# Designing a nanobody against a Bacteroidota plasmid stabilization protein

Target sequence: MGKKIIWSSNALEQLEDIHFYILFESKSIQVADKVVDKIFDSTEILKSKPEIYKLDPKKDNNDGSFRVYFVYDYMISYRITPENIQILRIRHTSRKPKNF

Starting nanobody, numbered sequentially along the chain: EVQLVESGGGLVQPGGSLRLSCAASGFTFSDYFMSWVRQAPGKGLEWIGRINFGGSTNYNPSLKSLVTISRDNSKNTLYLQMNSLRAEDTATYYCARFGIPPGGVSDGERTGFFYWGQGTTVTVSS

A model of the two together, with the target as the first chain:
């Protein structure tokens, strides 16, 4: 019954940027891996409960398919399609975009 | 098993050029973003850049003028071209695979998020 999780190129680049940011700040690959693992694992529930999280308030003309949630201080944006769950964007809630 | 083996390191004079290679095996190379990082002696890791499966690159702005990343999917090989090398470019250079392919992850196919090679050492010295 569950949908397949598809990561956009943008979301994958952002997740890699997050991993390197945490690695350089913490000096620990283990800490960086744990944060990224938590974000990755958070998407599993979307396969069976795609509408569990709130609508993305920033998306104009949202037909109910664009949604957001949080893991730690990261906001994950996703889209529900008939075939897939698309992970669109991952952003730190208190960091400015220019940090990357 | 996922394996990444860097090669092409060695001694080079200041101002010189060097191309590093990363041989990949144990996964469908063409599906993954690949990255280069380096670590100078006594320093932390420094991100150099990445290349996606379509060949688009993104670089550390401080290194962009010195480096070019490329890939040959038919040879499962990642490359780092470095030019105008300086003493501060002395480091061990690693290739890394990001753990999630763009097309998603098959059921039960979850491994670590980064795989790192053993590294190849570049020494820039007279």
């Amino acid at each position: 019954m569950g949908k397949k999780i598809i990561w956009s190129s943008n979301a994958l680049e952002q997740l890699e940027d997050i991993h390197f940011y945490i690695l350089f700040e913490s000096k620990s690959i283990q800490v960086a891996d744990k944060v990224v693992d938590k974000i990755f694992d958070s998407t599993e529930i979307l396969k069976s409960k795609p509408e569990i999280y709130k609508l993305d308030p920033k998306k104009d003309n949202n037909d109910g398919s664009f949604r957001v949630y949080f893991v730690y201080d990261y906001m994950i944006s996703y889209r529900i399609t008939p075939e897939n769950i698309q992970i669109l964007r991952i952003r730190h809630t208190s960091r400015k975009p220019k940090n990357f | 098993e996922v394996q990444l083996v860097e090669s092409g390191g060695g001694l080079v004079q200041p101002g010189g050029s060097l191309r590093l290679s990363c041989a990949a095996s144990g996964f469908t190379f063409s599906d993954y973003f690949m990255s280069w990082v380096r670590q100078a002696p006594g320093k932390g890791l420094e991100w150099i850049g990445r290349i996606n499966f379509g060949g688009s690159t993104n670089y550390n702005p401080s290194l962009k003028s010195l480096v070019t990343i490329s890939r040959d999917n038919s040879k499962n090989t990642l490359y780092l071209q470095m030019n105008s090398l300086r003493a501060e470019d002395t480091a061990t250079y690693y290739c890394a695979r990001f753990g999630i392919p763009p097309g998603g992850v098959s059921d039960g196919e979850r491994t670590g998020f980064f795989y790192w090679g053993q590294g190849t050492t570049v020494t820039v010295s007279s």

All structures and binding outcomes here are computed predictions, not measurements.

## The CDR3 loop

Q: What comes of alanine in place of Pro102 and glycine in place of Val105 in the binder's CDR3? The proline grazes target Ile6 and Trp7, the valine target Phe40.

A: Predicted binding is unchanged, so the starting nanobody remains the working design. Ala102 has no lasting partner and Gly105 brushes target Ile5, suggesting neither original side chain contributes much.

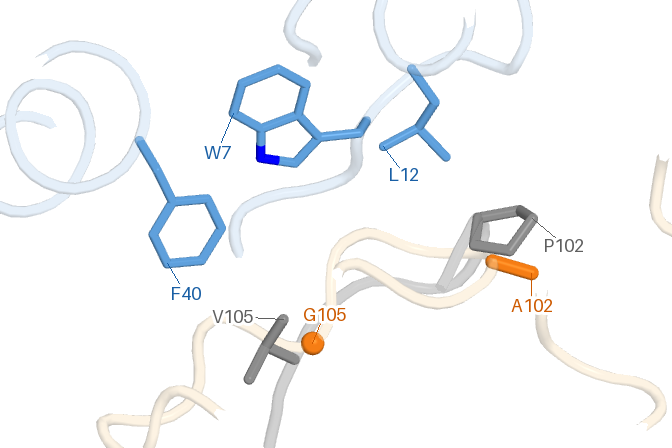
Binder Ala102 and Gly105 with target Trp7, Leu12 and Phe40; old side chains are gray, new ones orange, target residues blue. Throughout, dashed lines are the polar contacts of just the one model drawn; the text follows the consensus of the predictions, so the two can differ.

Q: What if alanine in place of Pro102 comes with serine in place of Asp107, which forms a salt bridge with target Lys47?

A: The pair is predicted to be harmless but is not kept. Ser107 rests against target Phe40, perhaps offsetting the lost bridge.

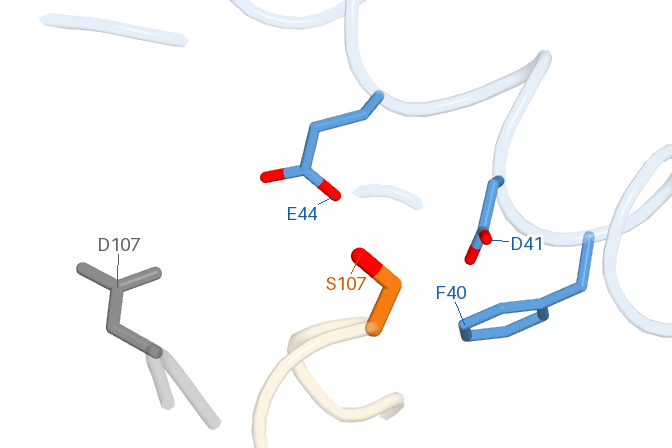
Serine in place of Asp107, with target Phe40, Asp41 and Glu44 and the old binder overlaid on the new pose.

Q: How about aspartate in place of Gly112, which has no steady partner, and tyrosine in place of Phe114, which lies against target Glu16, His19 and Phe20?

A: Predicted binding is again unchanged, and neither is adopted. Asp112 stays unengaged, while Tyr114 meets target His19, Asp33 and Val36, apparently an even trade.

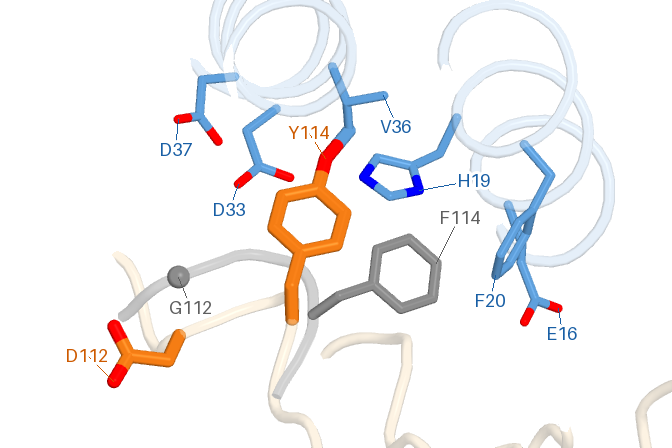
Replacements Asp112 and Tyr114, with target Glu16, His19, Phe20 and Asp33.

## Facing the target's helices

Q: What follows from lysine in place of Asn52 in CDR2, serine in place of Gly112 and leucine in place of Phe114? Of the originals, only Phe114 steadily touches the target.

A: This trial outperforms in silico and becomes the working design. Lys52 forms a salt bridge with target Glu13, Ser112 hydrogen-bonds to target Asp33, and Leu114 meets target His19, Phe20 and Ile29. Pairing with two acidic side chains plausibly helps, though no replacement is tested alone.

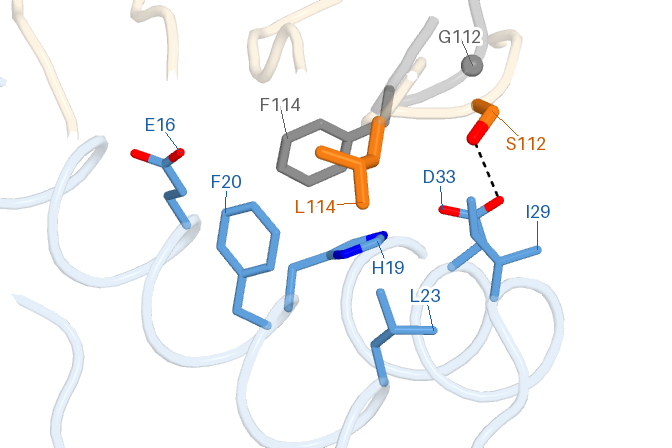
Replacements Ser112 and Leu114, with target His19, Phe20, Ile29 and Asp33.

Q: With those contacts present, what happens with glycine in place of Ser112 and histidine in place of Leu114?

A: Predicted binding is reduced, and the pair is dropped. Glycine lacks the hydroxyl suited to target Asp33, but no reliable bound structure emerges to support that explanation.

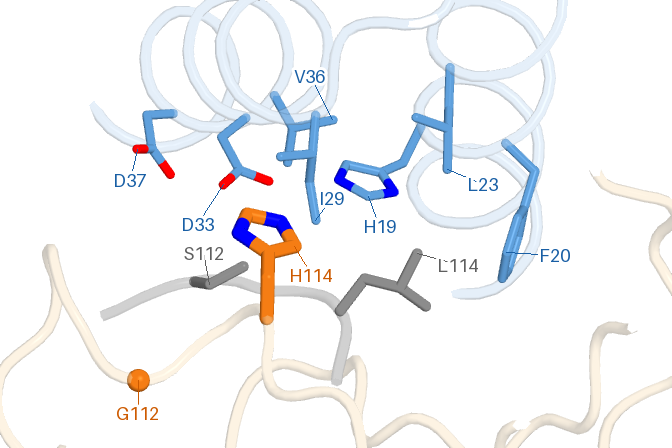
Replacements Gly112 and His114, with target His19, Phe20 and Asp33.

Q: What about histidine in place of Ser35, lysine in place of Asn58 and isoleucine in place of Phe113? Ser35 hydrogen-bonds to target Glu16, Asn58 skims target Glu13, and Phe113 covers target Val36, Asp37 and Phe40.

A: The set is strongly disfavored by the calculation. The binder's placement becomes uncertain, so crowding at position 35 and loss of the ring at 113 are only possibilities.

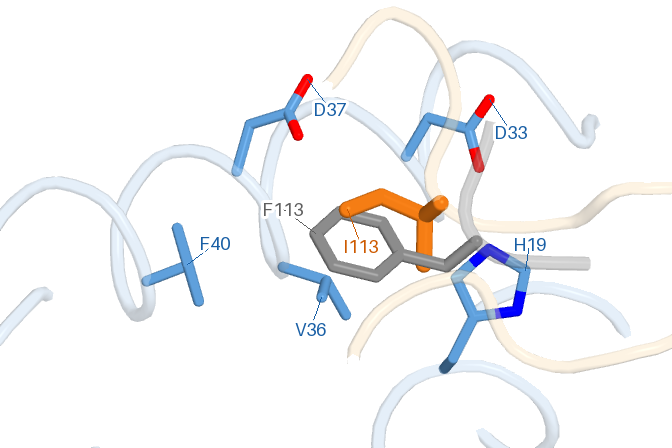
Isoleucine in place of Phe113, with target Val36, Asp37 and Phe40.

Q: How do asparagine in place of Phe33 and tyrosine in place of Arg110 fare? The CDR1 phenylalanine touches target Leu12 and Glu13; the arginine pairs with target Asp37 and Asp41.

A: They underperform in silico and are discarded. No dependable complex is modelled, though losing either nonpolar packing or charge pairing could be costly.

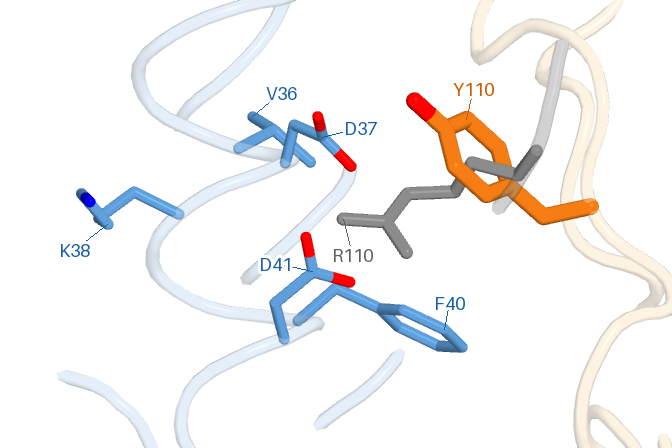
Tyrosine in place of Arg110, with target Asp37, Phe40 and Asp41.

Q: What of alanine in place of Pro102, now without a steady contact, and histidine in place of Leu114, beside target His19, Phe20 and Ile29?

A: Predicted binding is greatly improved, and both join the working design. Ala102 only grazes target Leu12, while His114 lies against target Glu16, His19 and Phe20 and hydrogen-bonds to the first two. A ring bearing polar nitrogens probably suits this mixed surface. The same histidine underperforms alongside Gly112 and Pro102, so context appears to matter.

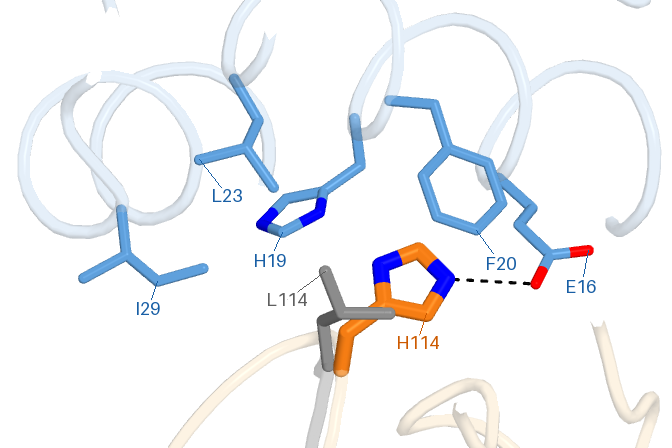
Histidine in place of Leu114, with target Glu16, His19 and Phe20.

Q: What do valine in place of Thr111 and glycine in place of Phe113 do? Thr111 brushes target Asp33; Phe113 now spans target His19, Asp33, Val36, Asp37 and Phe40.

A: They are predicted to destabilize the complex severely. Val111 reaches target Phe40, but Gly113 hardly touches anything, and binder Ser112 loses its hydrogen bond. Removing the ring likely leaves a gap and loosens the loop.

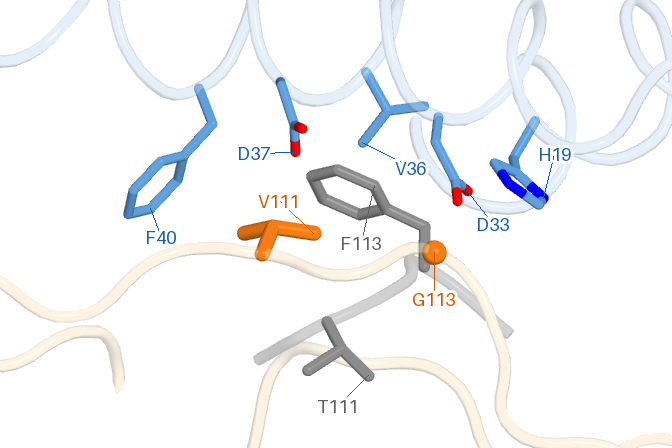
Replacements Val111 and Gly113, with target His19, Asp33 and Phe40.

Q: What about aspartate in place of Phe53, which skims target Ser9, and leucine in place of His114, the partner of target Glu16 and His19?

A: This pair is predicted to be harmful. Asp53 finds no partner, and Leu114 touches target His19 and Phe20 without hydrogen bonding. Their nonpolar contact may not make up for histidine's bonds.

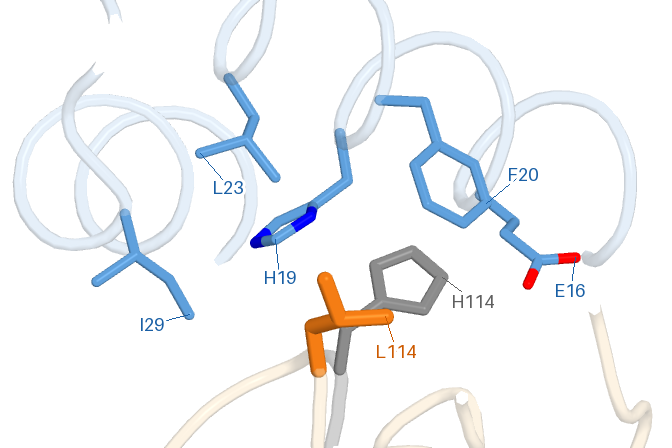
Leucine in place of His114, with target Glu16, His19 and Phe20.

Q: How does the binder take valine in place of Pro101, which grazes target Leu12, and arginine in place of Phe113, with its broad helical contact?

A: Predicted binding is reduced. Val101 brushes target Trp7 and Leu12. Arg113 gains a salt bridge with target Asp37 but misses target His19 and Phe40, suggesting that charge does not repay the lost aromatic packing.

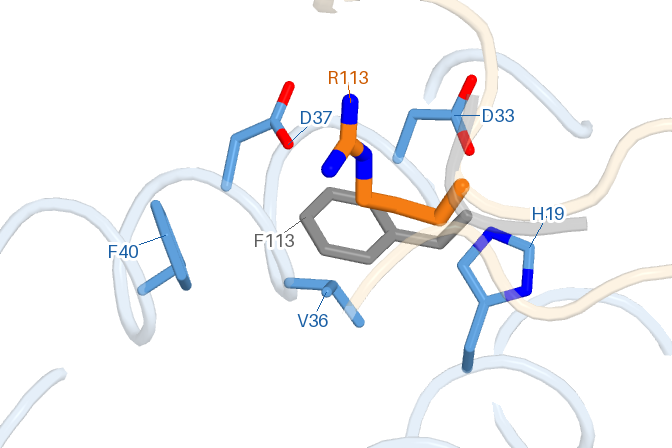
Arginine in place of Phe113, with target His19, Asp37 and Phe40.

Q: What results from asparagine in place of Phe98, tyrosine in place of Gly103 and glutamate in place of Phe113? Phe98 sits against target Leu12, Leu15 and Glu16, Gly103 shares a backbone hydrogen bond with target Trp7, and Phe113 holds its usual patch.

A: The trial underperforms badly in silico, with no trustworthy binding geometry. Possible causes include two lost rings, a constrained backbone and negative charge near target Asp33 and Asp37.

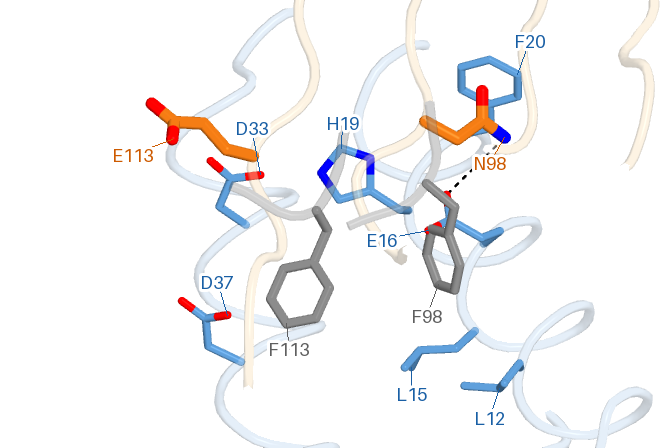
Replacements Asn98 and Glu113, with target Leu12, Leu15, Asp33 and Asp37.

Q: And lysine in place of Phe113 with arginine in place of His114, neighbors that together reach from target Glu16 to Phe40?

A: Predicted binding is sharply reduced, so the working design keeps both rings. Lys113 makes no lasting contact, and Arg114 holds only target His19. Long, flexible side chains seem to fit this surface poorly.

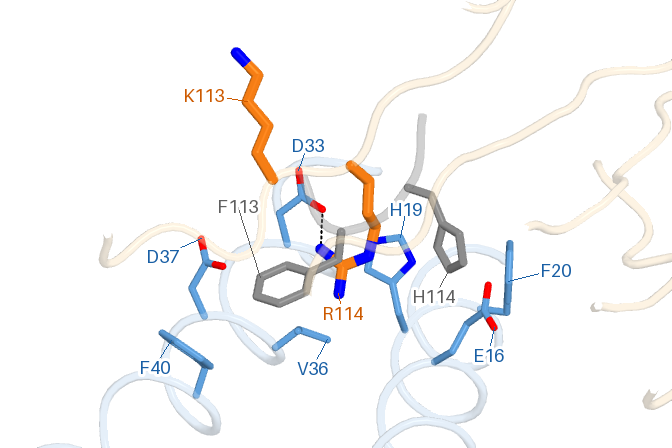
Replacements Lys113 and Arg114, with target Glu16, His19, Asp37 and Phe40.

## CDR2 and the middle of CDR3

Q: What happens with aspartate in place of Phe53 and glycine in place of Val105? The originals lightly touch target Ser9 and Ile5, respectively.

A: The pair is favored by the calculation and enters the working design. Asp53 stays unengaged and Gly105 grazes target Phe40, while binder Lys52 adds a hydrogen bond to target Ser9 and packing against target Glu13. Those gains also appear in the earlier, disfavored Asp53 trial, so they do not fully explain the result.

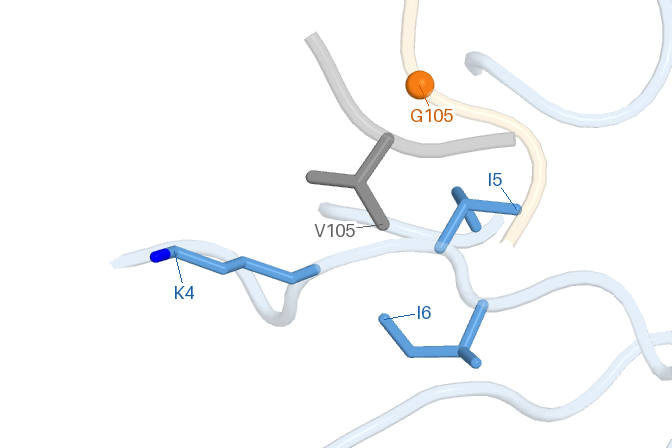
Glycine in place of Val105, with target Lys4, Ile5 and Ile6.

Q: What about tryptophan in place of Lys52, the partner of target Ser9 and Glu13, and asparagine in place of Ser112, which bonds to target Asp33?

A: Together they are predicted to be very harmful. Trp52 lies over target Ser9, Leu12 and Glu13 and hydrogen-bonds to the last, but the salt bridge is gone and Asn112 has no partner. Those polar losses probably outweigh the added packing.

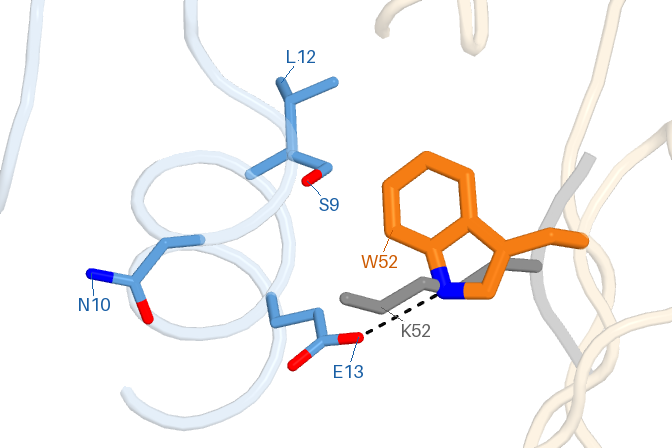
Tryptophan in place of Lys52, with target Ser9, Leu12 and Glu13.

Q: How do tyrosine in place of Gly105, near target Phe40, and arginine in place of Ser112, bonded to target Asp33, fare?

A: They are disfavored by the calculation and are not kept. Neither steadily touches the target, and binder Phe113 loses its backbone bond to target Asp33 and its contact with target Phe40. The added bulk may displace the loop.

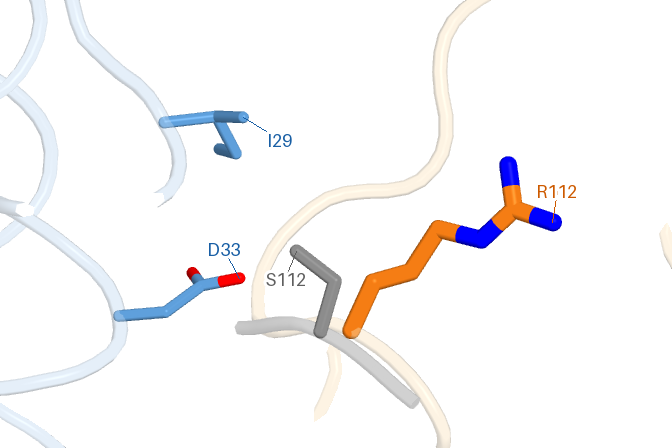
Arginine in place of Ser112, with target Ile29 and Asp33.

## The whole interface

The best design carries Lys52, Asp53, Ala102, Gly105, Ser112 and His114. It far outperforms the starting nanobody in silico, with a confidently modelled interface.

Final sequence: EVQLVESGGGLVQPGGSLRLSCAASGFTFSDYFMSWVRQAPGKGLEWIGRIKDGGSTNYNPSLKSLVTISRDNSKNTLYLQMNSLRAEDTATYYCARFGIPAGGGSDGERTSFHYWGQGTTVTVSS

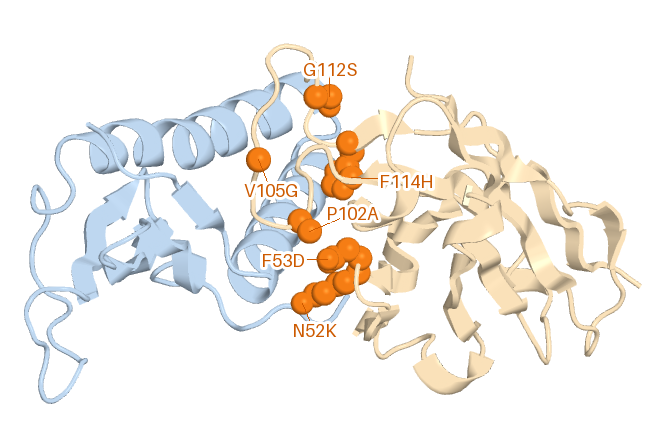
The final complex, with the target pale blue, the binder pale orange and changed side chains as orange spheres.

The predictions favor two adjacent binder rings: phenylalanine at 113 over target Val36 and Phe40, and histidine at 114 bonding to target Glu16 and His19. Binder Phe33, Phe98 and Ile100 gather around target Leu12, while framework Val37, Leu45, Trp47 and Trp116 cover target Phe20, Leu23 and Phe24, although no trial varies those framework positions.

The favored designs also give the target's acids polar partners: binder Arg50 and Lys52 for Glu13, Ser35 for Glu16, Arg110 for Asp37 and a small Ser112 for Asp33. Because replacements come in groups, individual lessons remain inferences. Still, the predictions argue against removing the ring at 113, adding bulk at 112, or trading the charge at 52 or 110 for aromatic surface.